# Antibody variants against a Coccidioides inhibitor I9 domain

The target was the inhibitor I9 domain of the subtilisin-like protease CPC735_012930 from the fungus Coccidioides posadasii.

Target sequence: SYIVVMKDGTSSSDLKSHMNWAANVHHGNLAKQGPSRSIGFQFSFDIGGWRGYSGKFDNDTLNAIVNNAHVKYVEPDRM

Starting antibody Fv: VH: QVQLVQSGAEVKKPGASVKVSCKAFGYIYRILIIHWVRQAPGQGLEWVGWIAIGKGKTNYAQKFQGRVTMTRDTSISTAYMELSRLRSDDTAVYYCARLSIALKSFNIWGQGTMVTVSS VL: DIQMTQSPSSVSASVGDRVTIACRASESIGNNLNWYQQRPGKAPQLLIYAASDLESGVPSRFSGSGSGTDFTLTINSLQPEDFATYYCQQGDFKTTTFGGGTKLEIK

A model of the two together, with the target as the first chain:
């Protein structure tokens, strides 16, 4: 799983809009790659001063997320 | 590859304070939230609170409000827990643990630090 | 605060037995329930998260079930290394609580 961290000051509505965008990217990539490769995002969070979401994504979706203007960074939740 | 290493055992008198450290080694998560959990001899696990190392934000269990202070040094990926006005029932092993956001659980634990409070 | 009640407080069983441990929350926690194993003298280790999902490396003889307020950890075909104390834990991102623990002793 990956943790997607939004830039500081991202509102909850901006987070929702971003997650809708990421879900659309994810669904498009599933259509090209076949079923069960990844499961998409799991949930959003607002903890410890960070706002973002957790998810499992294929590499194409993950690259799109990493390059999104609202995303500060992406890191794995576990090694 | 990620490991939490805690400071060594402490012996204190009632009324003193103790400060326990928890240093992260290996892959250093940018989101690093360290929980503190204690265990008195022969007893269960008791949550003390957490600190977000990068941001410094804390949350303490109500039982410890006013007696616990959690701090950190971001440059060495280290969390600290200080407990003041110690009494004999604070004798416990104090663990630090990393919160896995994806699992909503503690997937990495320190080895524990024994704190003994005796006259 | 959410109270977590484990039962039984201890259980004695033989290698090969099926053991079931219960955990009850004082209010609904959905599936935000974790199970930990603690061997004597060691730190706790995560076994199960989200009520039923096994942590990586945990043997398949462990399983979790339940949602809402009533949860169960089951160990099928008990092995000597399963001799430990087991804790349930509820957690959201703000606070958390542990159950009182269940000590599993091998006959």
């Amino acid at each position: 799983s990956y943790i997607v961290v939004m830039k500081d000051g991202t509102s909850s509505s901006d987070l929702k809009s971003h997650m809708n965008w990421a879900a659309n990217v994810h669904h498009g990539n599933l259509a090209k790659q076949g079923p069960s490769r990844s499961i998409g995002f799991q949930f959003s969070f607002d903890i410890g001063g960070w706002r973002g979401y957790s998810g499992k994504f294929d590499n194409d979706t993950l690259n799109a997320i990493v390059n999104n203007a609202h995303v500060k960074y992406v890191e794995p939740d576990r090694m | 590859q990620v490991q939490l290493v805690q400071s060594g055992a402490e012996v204190k008198k009632p009324g003193a304070s103790v400060k326990v450290s928890c240093k992260a080694f290996g892959y250093i998560y940018r989101i690093l939230i360290i929980h503190w959990v204690r265990q008195a001899p022969g007893q269960g696990l008791e949550w003390v609170g957490w600190i977000a190392i990068g941001k410094g934000k804390t949350n303490y269990a109500q039982k410890f409000q006013g007696r616990v202070t959690m701090t950190r040094d971001t440059s060495i990926s280290t969390a600290y827990m200080e407990l003041s006005r110690l009494r004999s029932d604070d004798t416990a092993v104090y663990y630090c643990a990393r919160l896995s956001i994806a699992l909503k659980s503690f997937n990495i634990w320190g080895q524990g630090t024994m704190v003994t409070v005796s006259s | 605060d959410i109270q977590m009640t484990q039962s039984p407080s201890s259980v004695s069983a033989s290698v090969g037995d099926r053991v079931t441990i219960a955990c009850r929350a004082s209010e609904s926690i959905g599936n935000n329930l974790n199970w930990y194993q603690q061997r004597p003298g060691k730190a706790p280790q995560l076994l199960i998260y989200a009520a039923s999902d096994l942590e990586s490396g945990v043997p398949s003889r462990f399983s979790g079930s339940g949602s809402g307020t009533d949860f169960t950890l089951t160990i099928n075909s008990l092995q000597p290394e399963d001799f430990a104390t087991y804790y349930c834990q509820q957690g959201d991102f703000k606070t958390t609580t542990f159950g009182g623990g269940t000590k599993l002793e091998i006959k």

The site combined a hydrophobic strand surface (Ile3, Val5, Phe43, Phe45, Ile47, Trp50), a Gly48–Gly49 loop and the charged terminal stretch from Glu75 to Met79. Antibody residues carry H: (heavy) or L: (light), and target residues have no prefix. Numbering is sequential along each chain.

All structures were computed, and every statement about binding rests on a prediction for the interface, not a measurement. Each design was compared with its parent sequence, the best up to that point.

## 1. H:Y27F

H:Y27F, in CDR-H1, was predicted to weaken binding greatly. The tyrosine had hydrogen-bonded to Glu75 and rested against Met79, whereas phenylalanine made no lasting contact. H:Ile31 also lost Phe45. The hydroxyl probably helped position this loop.

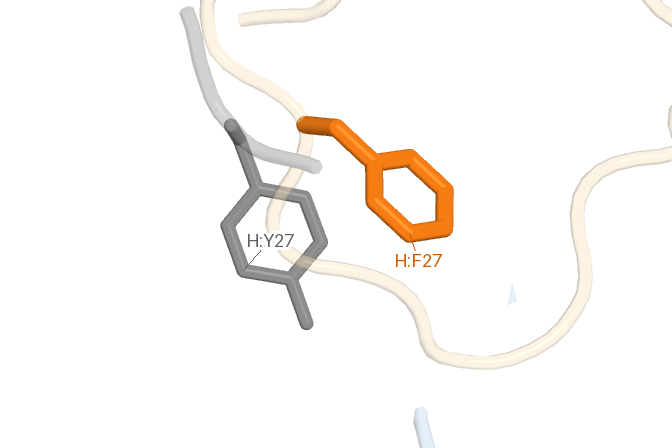
H:Y27F, with the old binder overlaid on the new pose, the old side chain gray and the new orange; target residues, blue elsewhere, are too distant to appear. Each close-up shows one of several predicted models, with close polar atoms joined by dashes; the discussion ignores those that don't recur across predictions.

## 2. L:F93L

The CDR-L3 change L:F93L was predicted to be advantageous and entered the parent sequence. Phenylalanine had packed against Phe43, Phe45 and Ile47, which leucine only grazed. Elsewhere, H:Tyr29 gained a hydrogen bond to the Met79 backbone. The reduced local packing did not explain the improvement.

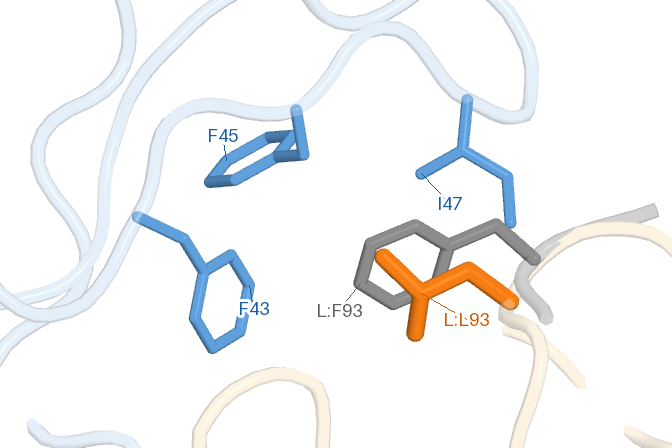
L:F93L beside Phe43, Phe45 and Ile47.

## 3. H:K55W

With H:K55W in CDR-H2, the antibody was predicted to bind worse. Tryptophan kept lysine's contacts with Gly49 and Trp50 but lost Gly48 and the salt bridge to Asp8, while H:Tyr29 lost Arg78 and Met79. The bulky ring may have shifted the wider interface.

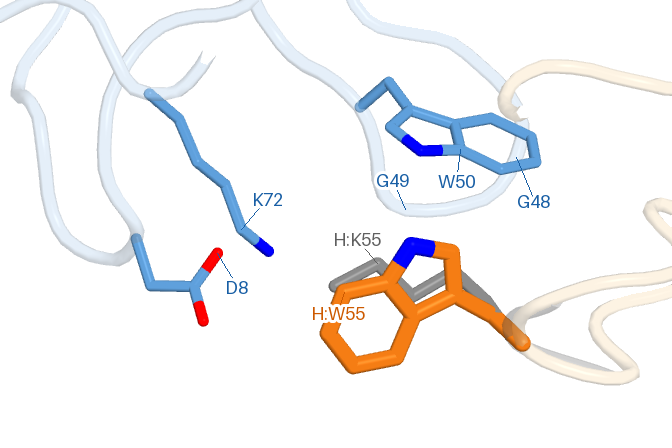
H:K55W with Asp8, Gly48, Gly49, Trp50 and Lys72.

## 4. H:N107E

H:N107E, in CDR-H3, was predicted to be neutral and was not kept. Asparagine had scarcely reached Arg78, whereas glutamate lay against it and formed a salt bridge. Arg78 already had a partner in L:Glu55, so a second acid may have added little.

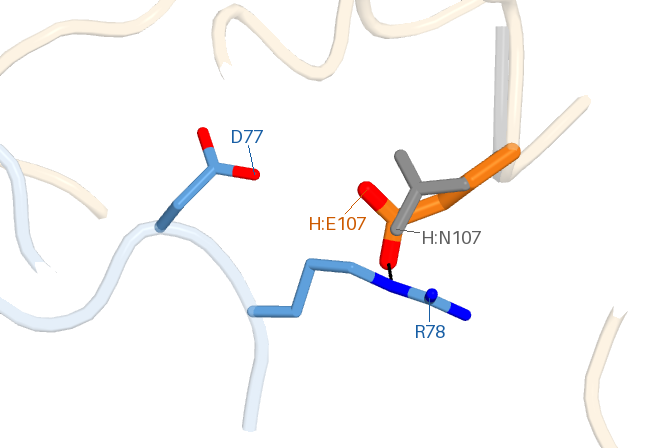
H:N107E near Asp77 and Arg78.

## 5. H:Y29M

The CDR-H1 change H:Y29M was predicted to destabilize the complex. Methionine retained Glu75 and Asp77 and added Pro76, but gave up tyrosine's contacts with Arg78 and Met79, including the hydrogen bond. H:Tyr27 also lost Met79 and H:Leu103 lost Arg78, so the cost may have come from loosening other residues.

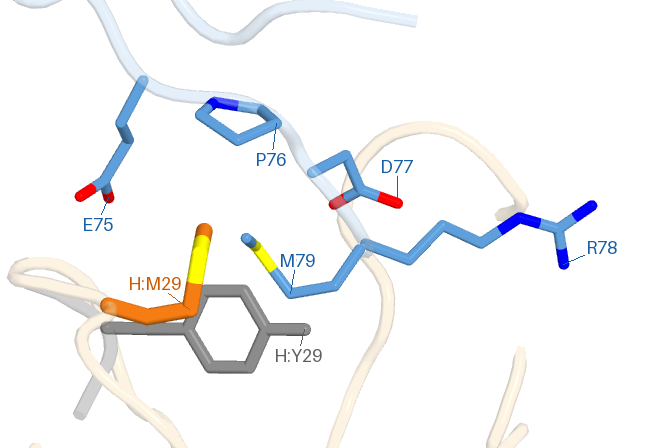
H:Y29M along the stretch from Glu75 to Met79.

## 6. H:A52G

Slightly weaker binding was predicted for H:A52G in CDR-H2. Alanine had sat against Gly48 and Trp50, but glycine held neither, and H:Ile33 lost Ile47 and Trp50. The methyl group probably supported the surrounding packing.

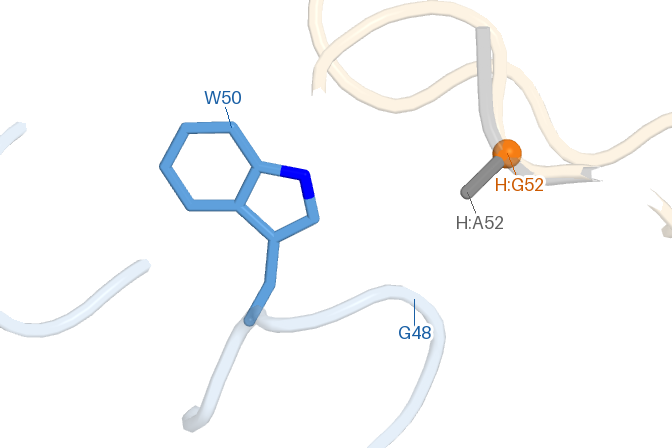
H:A52G beside Gly48 and Trp50.

## 7. H:Y29P

H:Y29P was predicted to strengthen binding and was carried forward. Proline only brushed Glu75, abandoning tyrosine's broad contact with the terminal stretch, but H:Tyr27 gained a hydrogen bond to the Pro76 backbone. Unlike flexible methionine, proline restricts the backbone and may have held CDR-H1 in a shape that suited its neighbors.

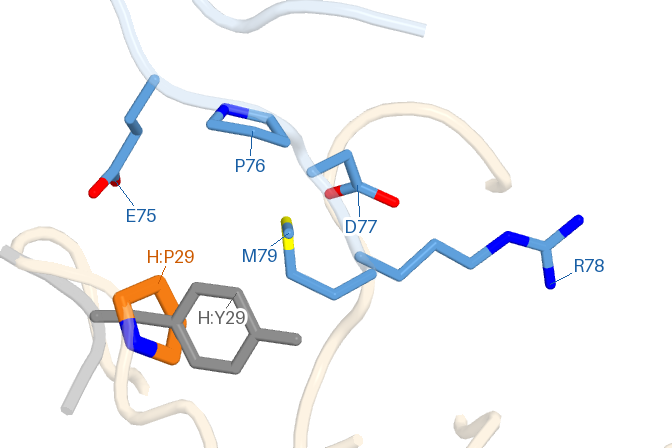
H:Y29P with target residues Glu75 through Met79.

## 8. H:K55V

H:K55V was predicted to be tolerated, without a gain, and the parent sequence stood. Valine lost the Asp8 salt bridge and only skimmed Gly48 and Trp50, but it also removed a positive charge near Lys72. These effects may have cancelled, suggesting that tryptophan's difficulty had been its size.

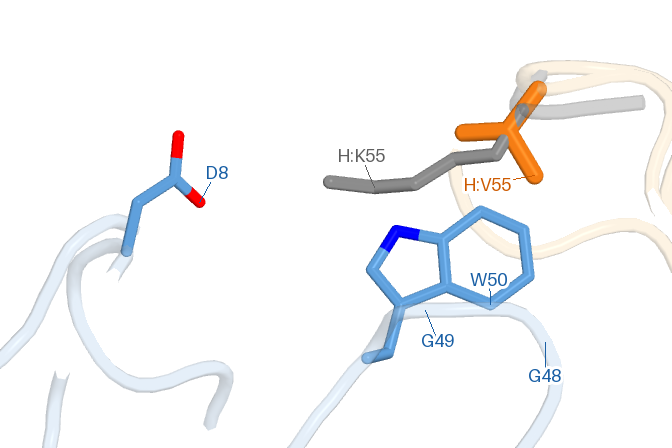
H:K55V near Asp8, Gly48, Gly49 and Trp50.

## 9. H:A102V

In CDR-H3, H:A102V was predicted to be damaging. Valine still touched Asp77 and newly reached Ser1 and Ile3, but the hydrogen bond from alanine's backbone to Asp77 disappeared, as did that between H:Tyr27 and Pro76. The branched side chain probably crowded a position that needed a close approach.

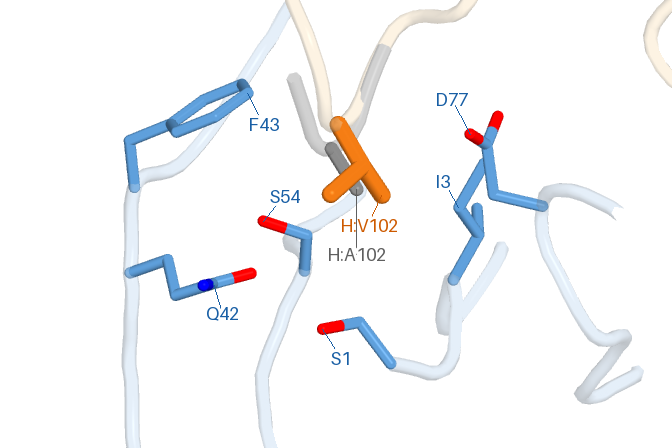
H:A102V among residues including Ser1, Ile3, Phe43 and Asp77.

## 10. L:E55Q

The CDR-L2 change L:E55Q was predicted to destabilize the complex severely. Glutamate had formed a salt bridge with Arg78, whereas glutamine found no stable partner. L:Tyr49 gained a hydrogen bond to Arg78, but H:Tyr27 lost its Pro76 hydrogen bond and Met79 contact. Since the two side chains are similar in size, charge was the likely cause.

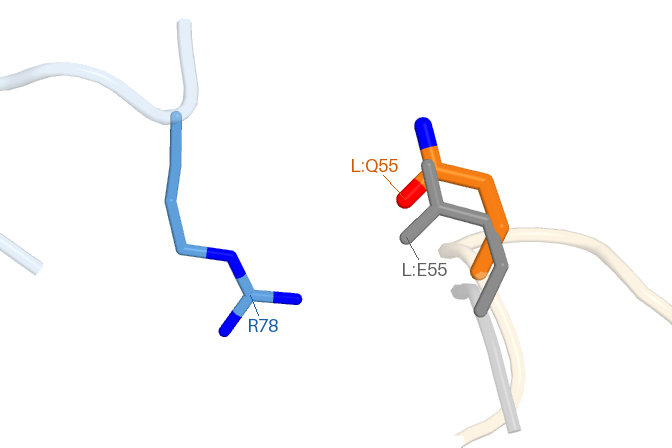
L:E55Q beside Arg78.

## 11. L:K94Q

Predicted binding was essentially unchanged by L:K94Q in CDR-L3, which was not adopted. Both residues hydrogen-bonded to the Asp46 backbone, suggesting that a neutral donor served as well as a charged one.

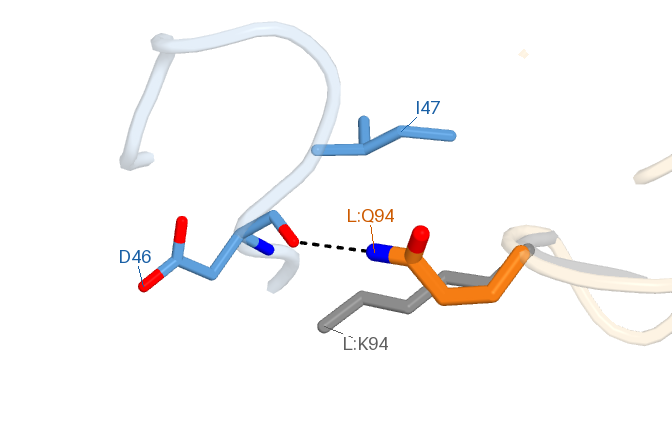
L:K94Q with Asp46 and Ile47.

## 12. H:I33M

H:I33M, in CDR-H1, was predicted to make little difference and was set aside. Methionine covered Ile47 and Trp50 as isoleucine had, although H:Lys55 lost its salt bridge to Asp8. Either hydrophobic shape appeared to fit.

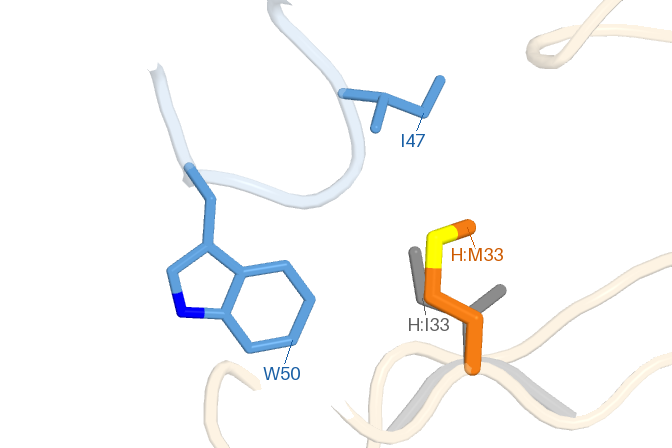
H:I33M against Ile47 and Trp50.

## 13. H:K104R

The CDR-H3 design H:K104R was predicted to bind about as well as the parent sequence, which was retained. Arginine preserved lysine's contact with Phe43. It approached the similarly charged Arg37, and H:Leu103 lost Arg78, with no evident net cost.

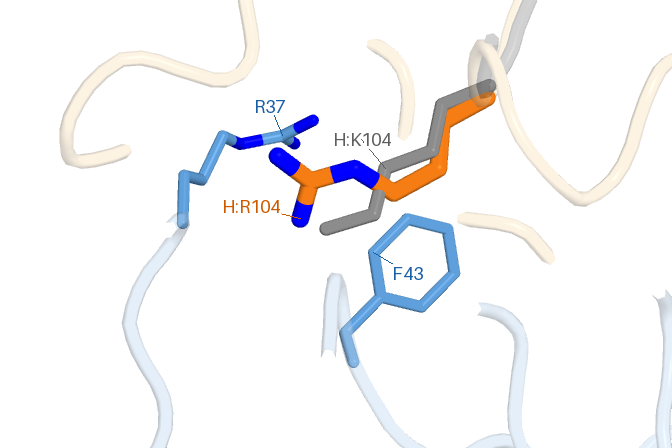
H:K104R near Arg37 and Phe43.

## 14. H:K57T

H:K57T, in CDR-H2, was predicted to stabilize the complex slightly and joined the parent sequence. Threonine kept lysine's packing against Gly48 and added a hydrogen bond to its backbone, although H:Ala52 lost contact with that glycine. A short hydroxyl-bearing side chain plausibly suited the loop's exposed backbone.

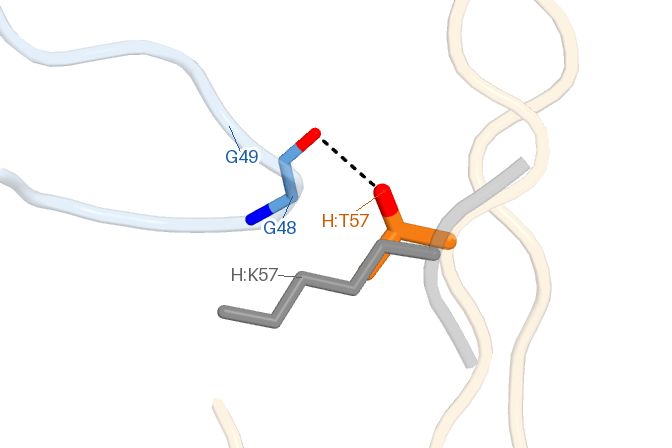
H:K57T beside Gly48 and Gly49.

## 15. H:K104R with H:Thr57

Repeated in the new parent sequence, H:K104R was again predicted to be neutral and was not kept. Both residues leaned on Phe43, probably through their long aliphatic segments. H:Tyr27 lost packing against Pro76 and H:Lys55 lost a hydrogen bond to Gly49, with little apparent consequence.

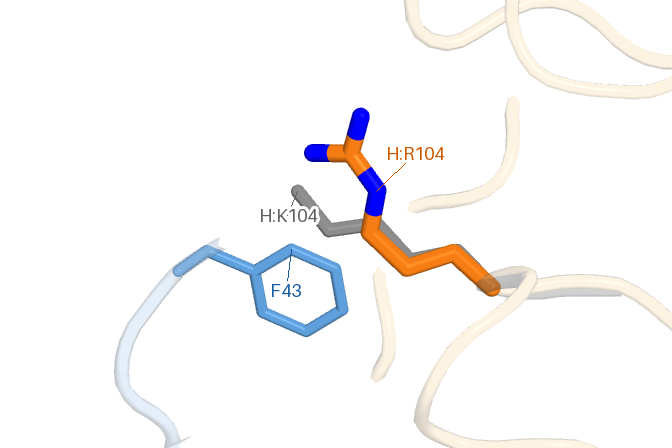
H:K104R beside Phe43.

## 16. L:L93F

The reversion L:L93F was predicted to leave binding about the same, so leucine stayed. Phenylalanine restored close packing with Phe43, Phe45 and Ile47, while H:Ile33 lost Trp50, H:Ile101 lost Phe43 and L:Lys94 lost its hydrogen bond to Asp46. Gains and losses may have balanced, and leucine's earlier advantage seemed to depend on the surrounding sequence.

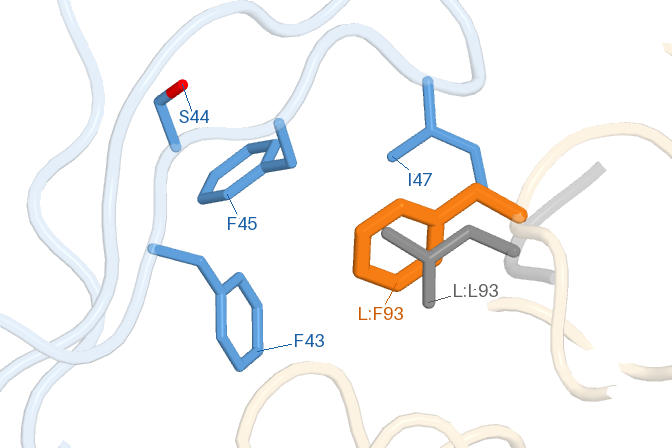
L:L93F with Phe43, Ser44, Phe45 and Ile47.

## 17. H:T57E

H:T57E was predicted to weaken binding. Glutamate remained against Gly48 but exchanged threonine's hydrogen bond for one to the Gly49 backbone, and H:Tyr27 lost packing against Pro76. Confining a carboxylate without a positive partner may have cost more than the new bond returned.

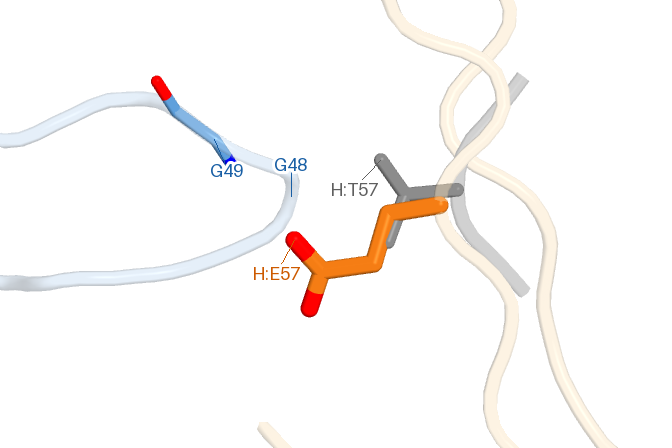
H:T57E near Gly48 and Gly49.

## 18. H:Y27Q

The design carrying H:Y27Q was predicted to bind worse. Tyrosine had hydrogen-bonded to the Pro76 backbone and lain across Pro76, Arg78 and Met79, whereas glutamine kept only Met79. Together with the phenylalanine result, this suggested that both ring and hydroxyl mattered.

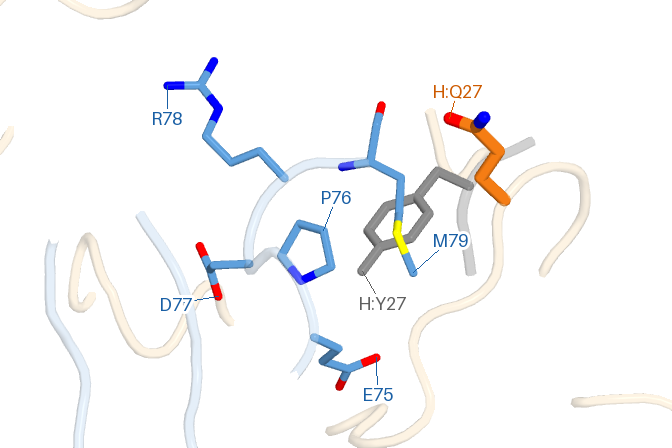
H:Y27Q alongside Glu75 through Met79.

## Final design and target preferences

The best design, from design 14, combined L:F93L, H:Y29P and H:K57T. It was predicted to bind far better than the starting antibody, with a confidently modelled interface.

Final sequence: VH: QVQLVQSGAEVKKPGASVKVSCKAFGYIPRILIIHWVRQAPGQGLEWVGWIAIGKGTTNYAQKFQGRVTMTRDTSISTAYMELSRLRSDDTAVYYCARLSIALKSFNIWGQGTMVTVSS VL: DIQMTQSPSSVSASVGDRVTIACRASESIGNNLNWYQQRPGKAPQLLIYAASDLESGVPSRFSGSGSGTDFTLTINSLQPEDFATYYCQQGDLKTTTFGGGTKLEIK

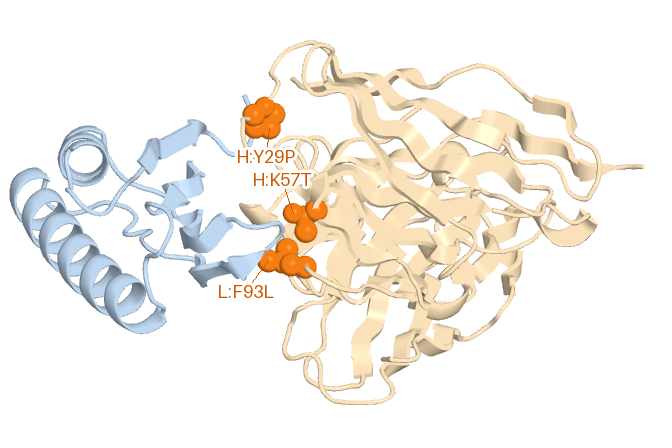
The final complex, with the target pale blue, the antibody pale orange and side chains differing from the start as orange spheres.

The predictions most strongly favored a hold on the target's terminal stretch, through tyrosine at H:27 and a negative charge at L:55 facing Arg78. H:Arg98, H:Ser100 and the backbones of H:Ile101 and H:Ala102 bonded to Asp77, where a small side chain at H:102 was preferred. Proline was favored at H:29, possibly for loop shape.

H:Ile31, H:Ile33 and H:Ile101 covered the hydrophobic strands, although only H:33 was varied, and it also accepted methionine. Near the glycine loop, the models favored alanine at H:52 and threonine at H:57, each by a slight margin. They tolerated valine at H:55, arginine at H:104, glutamine at L:94 and, in the final background, either leucine or phenylalanine at L:93.

The predictions argued against removing the ring or hydroxyl at H:27, neutralizing L:55, enlarging H:55 or H:102, and placing methionine at H:29 or glutamate at H:57. Added contacts alone were a poor guide to predicted binding.